Q: The target is an SCP2 sterol-binding domain-containing protein from Lichenicola: MSETQEIIEAIKEKSQLLSTLGHRVRIDLKDAGSILIDATEPDVAVTEADEDTEAETIITLSSENMQKLLSGKLNAMWAYTLGQLKIEGSQGVALKLSSLLKD

The starting binder is a nanobody: QVQLVESGGGLVQAGDSLRLACAASGIDSSEVEYGWFRQAPGKEREYIARIGPRDGKAYYADSVKGRYTISRDNAKNTAYLQMNSLKPEDTANYYCAALKLYTRDGDPGFTVYWGQGTQVTVSS

Co-folded model of the target and the binder:
Amino acid sequence: MSETQEIIEAIKEKSQLLSTLGHRVRIDLKDAGSILIDATEPDVAVTEADEDTEAETIITLSSENMQKLLSGKLNAMWAYTLGQLKIEGSQGVALKLSSLLKD
Amino acid sequence: QVQLVESGGGLVQAGDSLRLACAASGIDSSEVEYGWFRQAPGKEREYIARIGPRDGKAYYADSVKGRYTISRDNAKNTAYLQMNSLKPEDTANYYCAALKLYTRDGDPGFTVYWGQGTQVTVSS
Repeated sequence: MSETQEIIEAIKEKSQLLSTLGHRVRIDLKDAGSILIDATEPDVAVTEADEDTEAETIITLSSENMQKLLSGKLNAMWAYTLGQLKIEGSQGVALKLSSLLKD
Repeated sequence: QVQLVESGGGLVQAGDSLRLACAASGIDSSEVEYGWFRQAPGKEREYIARIGPRDGKAYYADSVKGRYTISRDNAKNTAYLQMNSLKPEDTANYYCAALKLYTRDGDPGFTVYWGQGTQVTVSS
């Protein structure tokens, strides 16, 4: 199973929480693929994507740092401050997503 | 204006303990999350520890877990980093940071304030 697919499955485990996000977010893994989280409909879709997939907010980070975010070892706001995570689009949407993913 | 001033750095021997302080002014300490970071020569700035405003819950990087303790005293507007069992590889410039959440026109965001750093040198 690819690193990208492992991360997709981990995010899917939190699909109920993600239903409140209300936005499309693309996650670009620097060392792997891209992931689309589409929470604009009641059924949240978490799928493989590419760099051309449209999203309101794009979050860029390594797969290692994404795993640390999912496990609670890395805080998204501090990661952004250190340049370990980049946000294009809405900082508010990215904060909401990170809050929903950490538990 | 917000200022963070670190103090307590210095030259110590391996195995020693040292306590850093970060005095904040121009912000309400109860509203911020504090973080400690370090930067060794030729390396990127490394996250070490953070402590939240609400429940005072502390988190640590694996490289310092069990040796360092972060704490805060909101009455003094100060955060602390207790460093025990220091090793030469802990030699770095240590930075305090404060992260404040805000909402502007209904949009949440955050601001980070940095201190200027305090040098810790651990000799063998």

Where do they meet?

A: All structures and binding effects here are computed predictions rather than measurements. Numbering runs sequentially along each chain, not by an antibody scheme.

The site combines helices and loops. Target Trp78 lies against binder Glu33 in CDR1, Phe37 in the framework, and Ala97 and Leu99 in CDR3. Further along CDR3, the binder covers target Met77, Tyr80, Thr81, Gln91, Gly92 and Leu95.

Q: The first round makes the binder substitutions Gly35Leu and Val112Ile. Gly35 grazes target Trp78, and Val112 rests on target Thr81. Better, worse or a tie?

A: Far worse, by prediction, with no reliable pose. Leucine may crowd target Trp78, though either substitution could be responsible. The starting design stays.

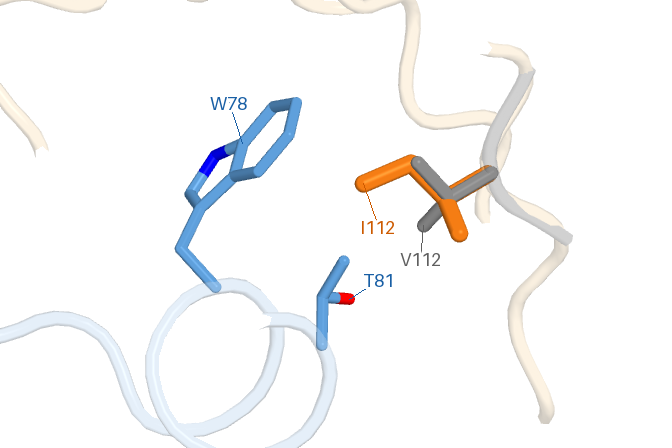
Val112Ile overlaid on the earlier pose, with the old side chain gray, the new one orange, and target Trp78 and Thr81 blue. Throughout, dashed lines are the polar contacts of just the one model drawn; the text follows the consensus of the predictions, so the two can differ.

Q: What is the binding consequence of Ser29Ala and Tyr34Phe in CDR1? Ser29 has no steady contact, and Tyr34 only brushes target Trp78.

A: Essentially unaltered predicted binding. Ala29 and Phe34 are just as peripheral, which probably explains it. Neither is kept.

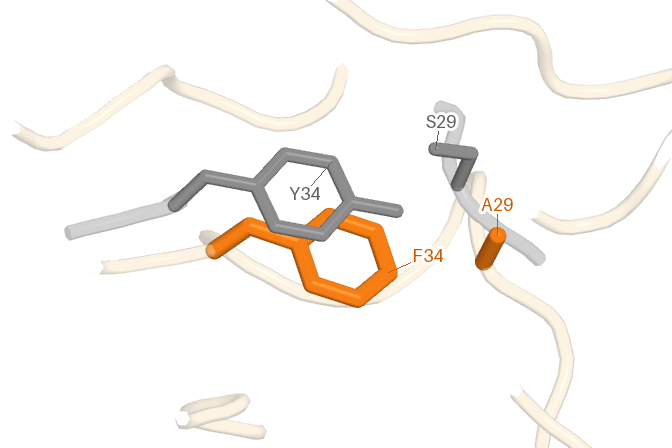
Tyr34Phe and Ser29Ala, with no target residue near enough to draw.

Q: In CDR3, Pro108 touches target Gly92. Phe110 lies against target Met77, Tyr80, Gln91 and Leu95, with a backbone hydrogen bond to Gln91. Do Pro108Leu and Phe110Trp leave the target held more firmly?

A: Yes, more firmly in the model, and both carry forward. Leu108 touches target Gly92 and Leu95 and forms a backbone-to-backbone hydrogen bond with Gly92. Trp110 trades target Leu95 for Ile87 while keeping the other contacts, and Val112 gains target Trp78. The larger side chains plausibly cover this mostly nonpolar patch better, but the credit belongs to the pair.

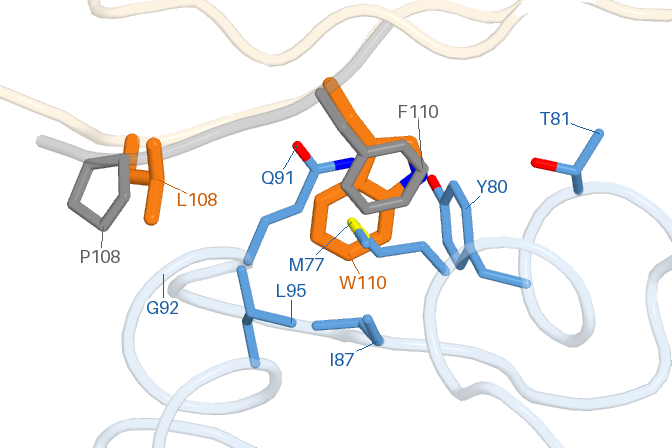
Phe110Trp and Pro108Leu among target Met77, Tyr80, Ile87, Gln91, Gly92 and Leu95.

Q: How would Tyr34Phe with Gly35Asp change the interaction? Both CDR1 residues only skim target Trp78.

A: It is predicted to weaken, so the pair is dropped. Asp35 touches and hydrogen-bonds to target Trp78, while Phe34 makes no steady contact. Binder Asp107 gains a hydrogen bond to target Ser90, and binder Trp114 reaches target Trp78. However, binder Glu33 and Arg50 lose their packing on target Trp78 and Asn75 respectively, which may outweigh the gains.

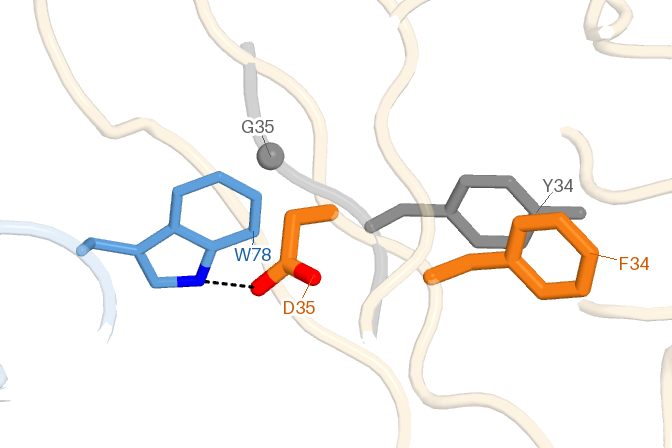
Gly35Asp and Tyr34Phe beside target Trp78.

Q: Does the binder do better with Gly35Asp and Leu101Thr? Gly35 grazes target Trp78, and Leu101 in CDR3 lightly touches target Met77 and Leu95.

A: Yes, predicted binding is better, making this the best design so far. Asp35 again packs against and hydrogen-bonds to target Trp78, and Thr101 settles on target Met77. The pose shifts: binder Glu33 hydrogen-bonds to target Asn75, and framework Tyr47 meets target Leu74 and Trp78. Lost are Glu33's packing on target Trp78, Leu108's backbone bond and Trp110's contact with target Ile87. A carboxylate suits tryptophan's ring NH, but given the previous round, its value seems to depend on the accompanying substitution or pose.

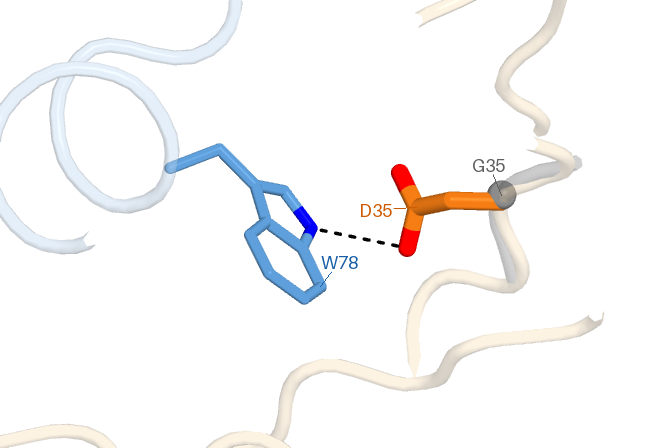
Gly35Asp beside target Trp78, with the old binder overlaid on the new pose.

Q: Next come Gly52Thr in CDR2 and Asp107Glu in CDR3, where neither residue has a steady target contact. Better, worse or a tie?

A: Better, as computed, and both are kept. Neither new residue makes a steady contact either, so the contacts don't explain the gain.

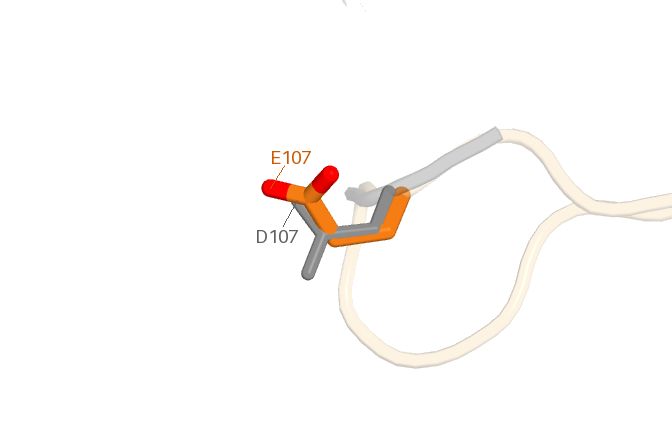
Asp107Glu, with no target residue close enough to show.

Q: What do Tyr59Phe and Thr101Ile do to binding? Tyr59 in CDR2 rests on target Gly72, and Thr101 on target Met77.

A: They reduce predicted binding, and neither is kept. Both contacts persist. Each substitution removes a hydroxyl, so polarity may help at one or both positions.

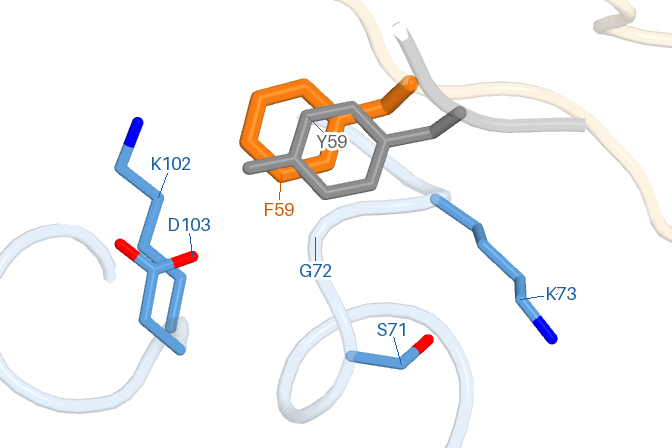
Tyr59Phe near target Ser71, Gly72, Lys73, Lys102 and Asp103.

Q: Asp35 hydrogen-bonds to target Trp78. Trp110 now touches target Met77, Tyr80, Gln91 and Leu95 and hydrogen-bonds to target Thr81. Is the hold firmer after the reversions Asp35Gly and Trp110Phe?

A: No, the modelled hold is far weaker, so Asp35 and Trp110 stay. Phe110 keeps the packing, but both hydrogen bonds vanish. Binder Tyr47 loses target Leu74 and Trp78, and Glu33 switches its bond from target Asn75 to Trp78. New contacts from binder Arg45 to target Leu82 and binder Glu107 to target Ser90 apparently cannot compensate.

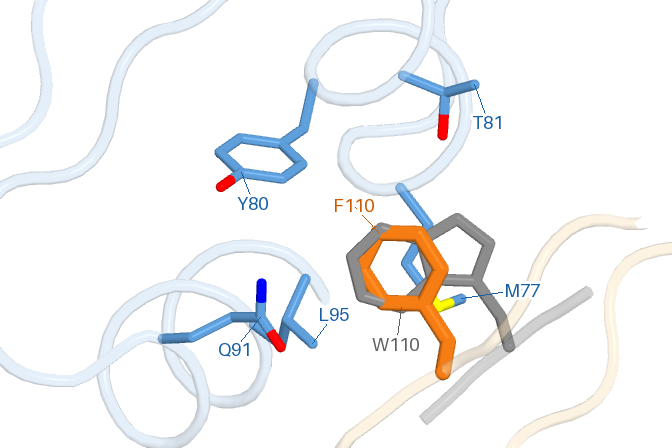
Trp110Phe among target Met77, Tyr80, Thr81, Gln91 and Leu95.

Q: How would Leu99Ile and Leu108Arg change things? Leu99 sits against target Met77 and Trp78, and Leu108 against target Leu95.

A: They are expected to weaken binding greatly, and are dropped. Ile99 keeps both partners, while Arg108 only brushes target Leu95 and Lys96. Lost nonpolar packing and a positive charge near lysine are plausible costs, though isoleucine's different branching may also matter.

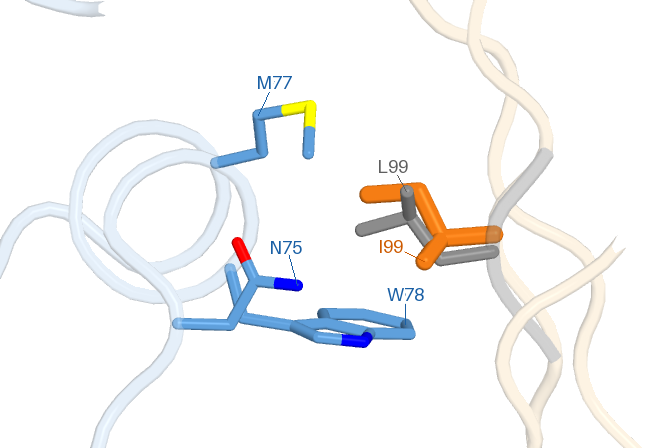
Leu99Ile beside target Asn75, Met77 and Trp78.

Q: Is binding better with Ala97Phe and Leu99Ile? Both old residues touch target Trp78, and Leu99 also meets target Met77.

A: No, it is predicted to be far worse, and neither is adopted. No dependable pose emerges. A phenyl ring may not fit where alanine sits, but Leu99Ile is shared with the previous round and could contribute.

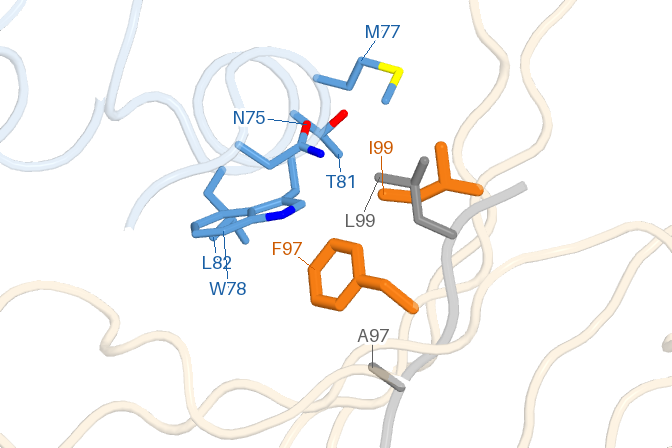
Leu99Ile and Ala97Phe near target Asn75, Met77, Trp78, Thr81 and Leu82.

Q: Glu33 hydrogen-bonds to target Asn75, and Ala98 in CDR3 skims target Trp78. Is Glu33Asn with Ala98Gly better, worse or a tie?

A: Far worse in the prediction, so both are discarded. The pose is uncertain. Asparagine may be too short to keep the bond, and glycine may loosen the base of CDR3.

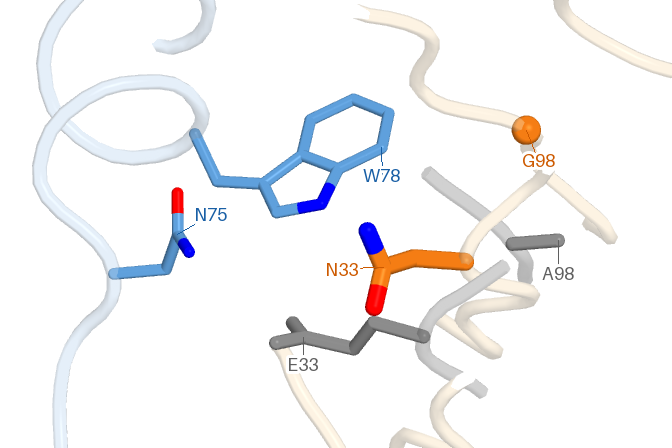
Glu33Asn and Ala98Gly near target Asn75 and Trp78.

Q: Sum up the effect of Leu108Tyr and Trp110Arg. Leu108 touches target Leu95, while Trp110 covers target Met77, Tyr80, Gln91 and Leu95 and bonds to Thr81.

A: Greatly reduced predicted binding, without a trustworthy pose, and neither is kept. Arginine puts a charge on a largely nonpolar patch, and tyrosine may fit poorly in leucine's place.

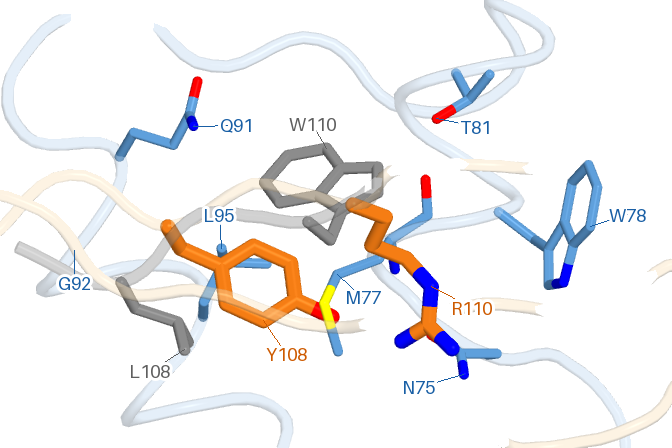
Trp110Arg and Leu108Tyr overlaid on the earlier pose, near target Met77, Thr81, Gln91, Gly92 and Leu95.

Q: Arg50 in CDR2 hydrogen-bonds to the backbone of target Gly72 and touches target Asn75, but lies near the like charge of target Lys102. Leu99 contacts target Met77 and Trp78. Do Arg50Asn and Leu99Phe give a firmer hold?

A: No, a far looser one is predicted, and both are dropped. The binder has no clear placement. Any relief of repulsion may be outweighed by losing arginine's reach or by crowding from phenylalanine.

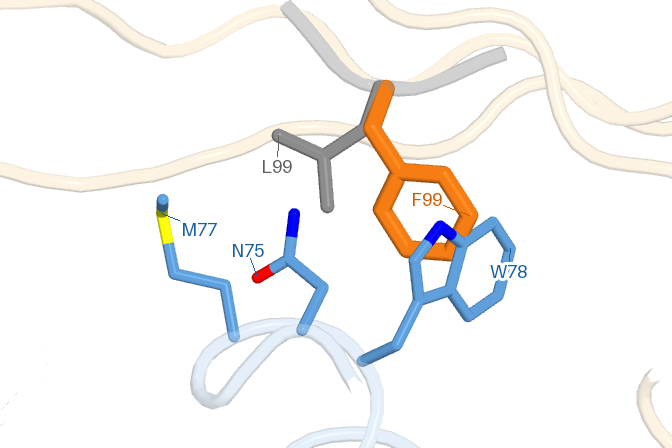
Leu99Phe overlaid on the earlier pose, beside target Asn75, Met77 and Trp78.

Q: How would Leu99Ser and Leu108Met alter the interaction? The first leucine meets target Met77 and Trp78, the second target Leu95.

A: They would weaken it sharply, according to the model, so both leucines stay. No reliable pose is found. Small, polar serine probably gives up nonpolar packing, while methionine's share is unknown.

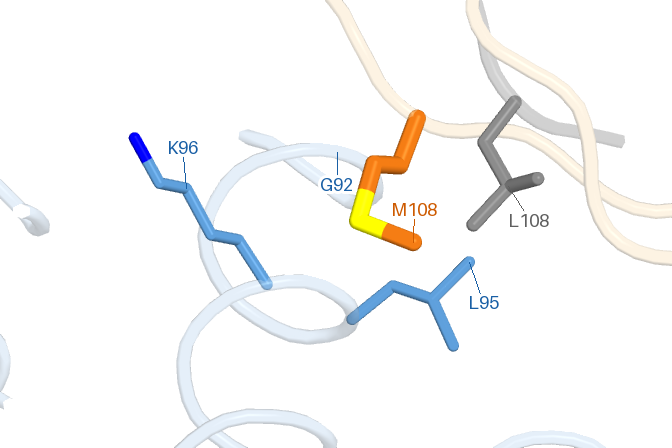
Leu108Met near target Gly92, Leu95 and Lys96.

Q: Does binding improve with Tyr59Phe and Ala98Leu? Tyr59 lies on target Gly72, and Ala98 grazes target Trp78.

A: No, it is computed to be worse, and neither carries forward. The contacts are unchanged and offer no explanation. Both rounds containing Tyr59Phe lose ground, which suggests a role for the hydroxyl without isolating it.

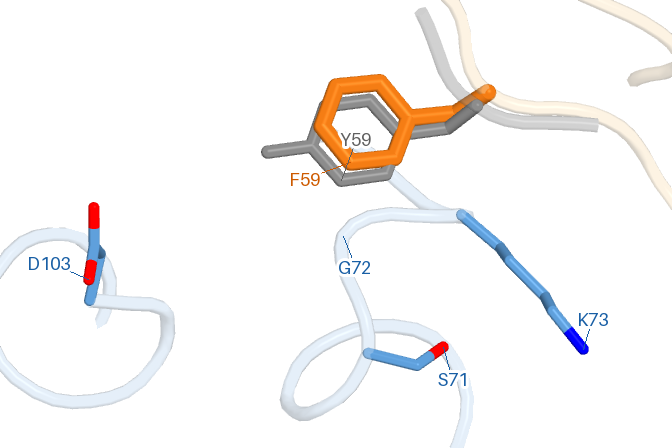
Tyr59Phe near target Ser71, Gly72, Lys73 and Asp103.

Q: Glu33 and Asp35 hydrogen-bond to target Asn75 and Trp78 respectively. Is Glu33Gln with Asp35Tyr better, worse or a tie?

A: Far worse by prediction, so both acids remain. The pose is unresolved. Tyrosine may crowd target Trp78, as suspected for leucine at this position, and losing the negative charges could also matter.

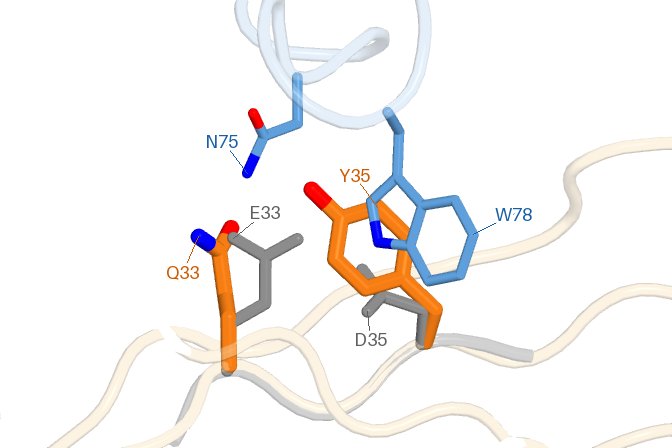
Asp35Tyr and Glu33Gln overlaid on the earlier pose, beside target Asn75 and Trp78.

Q: What follows from Leu99Phe and Leu108Gly, replacing the leucine on target Met77 and Trp78 and the one on target Leu95?

A: Much reduced binding in the model, with no settled pose, and the pair is discarded. Phenylalanine may be too bulky, while glycine leaves no side chain to pack.

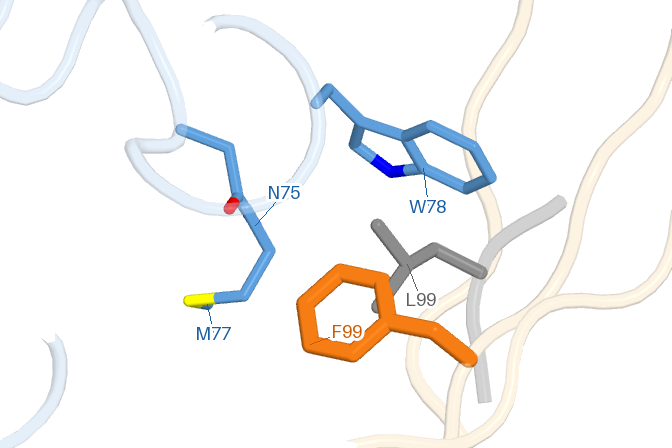
Leu99Phe beside target Asn75, Met77 and Trp78.

Q: Lys57 in CDR2 just reaches target Asp103, and Ala97 sits against target Trp78. Is the target bound more firmly with Lys57Asn and Ala97Tyr?

A: No, far less firmly, as predicted, and neither is kept. There is no convincing pose. As in the Ala97Phe round, an aromatic ring may lack room, although losing the lysine could contribute.

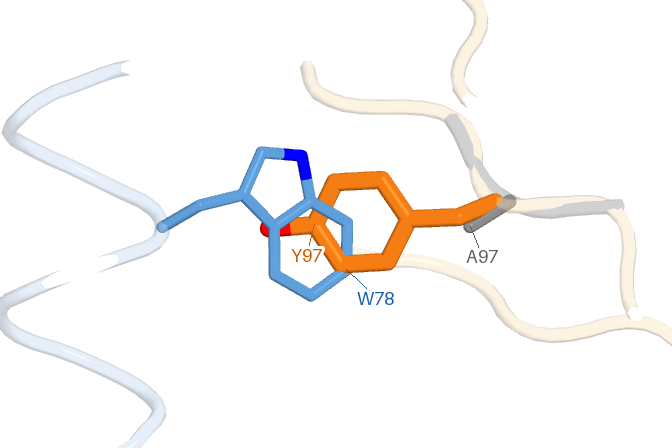
Ala97Tyr overlaid on the earlier pose, beside target Trp78.

Q: How would Asp35Leu and Arg50Ala change the interaction? Asp35 bonds to target Trp78, while Arg50 bonds to target Gly72 and touches target Asn75.

A: They are predicted to weaken it greatly, and are dropped. The pose is unreliable, but neither new side chain can form hydrogen bonds, which is a likely cost.

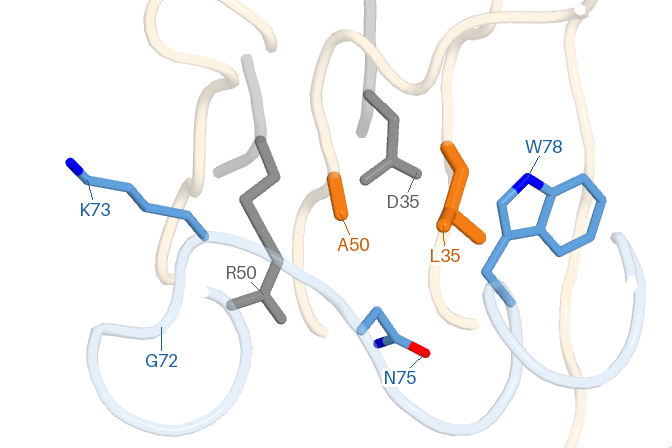
Arg50Ala and Asp35Leu near target Gly72, Lys73, Asn75 and Trp78.

Q: Which design is best overall?

A: The one from the sixth round: QVQLVESGGGLVQAGDSLRLACAASGIDSSEVEYDWFRQAPGKEREYIARITPRDGKAYYADSVKGRYTISRDNAKNTAYLQMNSLKPEDTANYYCAALKTYTRDGELGWTVYWGQGTQVTVSS

It carries Gly35Asp, Gly52Thr, Leu101Thr, Asp107Glu, Pro108Leu and Phe110Trp. Its predicted binding is far better than the starting design's, with moderate confidence in the modelled interface.

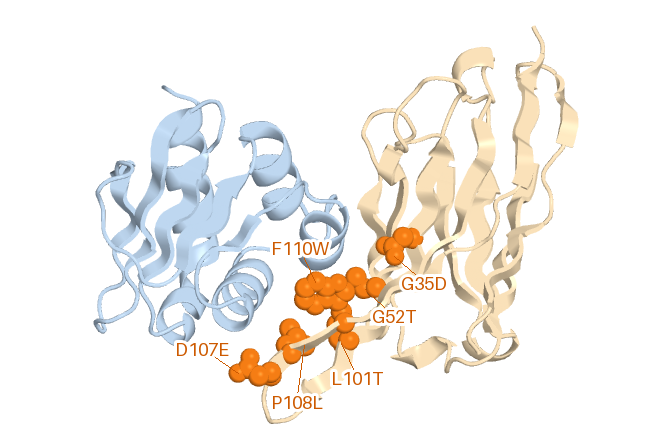
The final complex, with the target pale blue, the binder pale orange and side chains that differ from the start as orange spheres.

Q: What does this target want from a binder?

A: The predictions favor a close fit around target Trp78: a hydrogen-bonding Asp35, a small Ala97 and a nonpolar Leu99, supported by binder Phe37, Tyr47, Val112 and Trp114. On the neighboring patch, they favor Trp110 across target Met77, Tyr80, Gln91 and Leu95 with a bond to Thr81, plus Leu108 on target Leu95 and Thr101 on target Met77.

The target's loop appears to suit polar partners: Glu33 for target Asn75, Arg50 and Tyr59 for target Gly72, and Asp62 in a salt bridge with target Lys73.

The predictions disfavor designs with bulky residues at binder positions 35 or 97, replacements for Leu99, arginine at 108 or 110, or shorter side chains at 33 or 50. Because every round pairs two substitutions, each single-position preference remains an inference.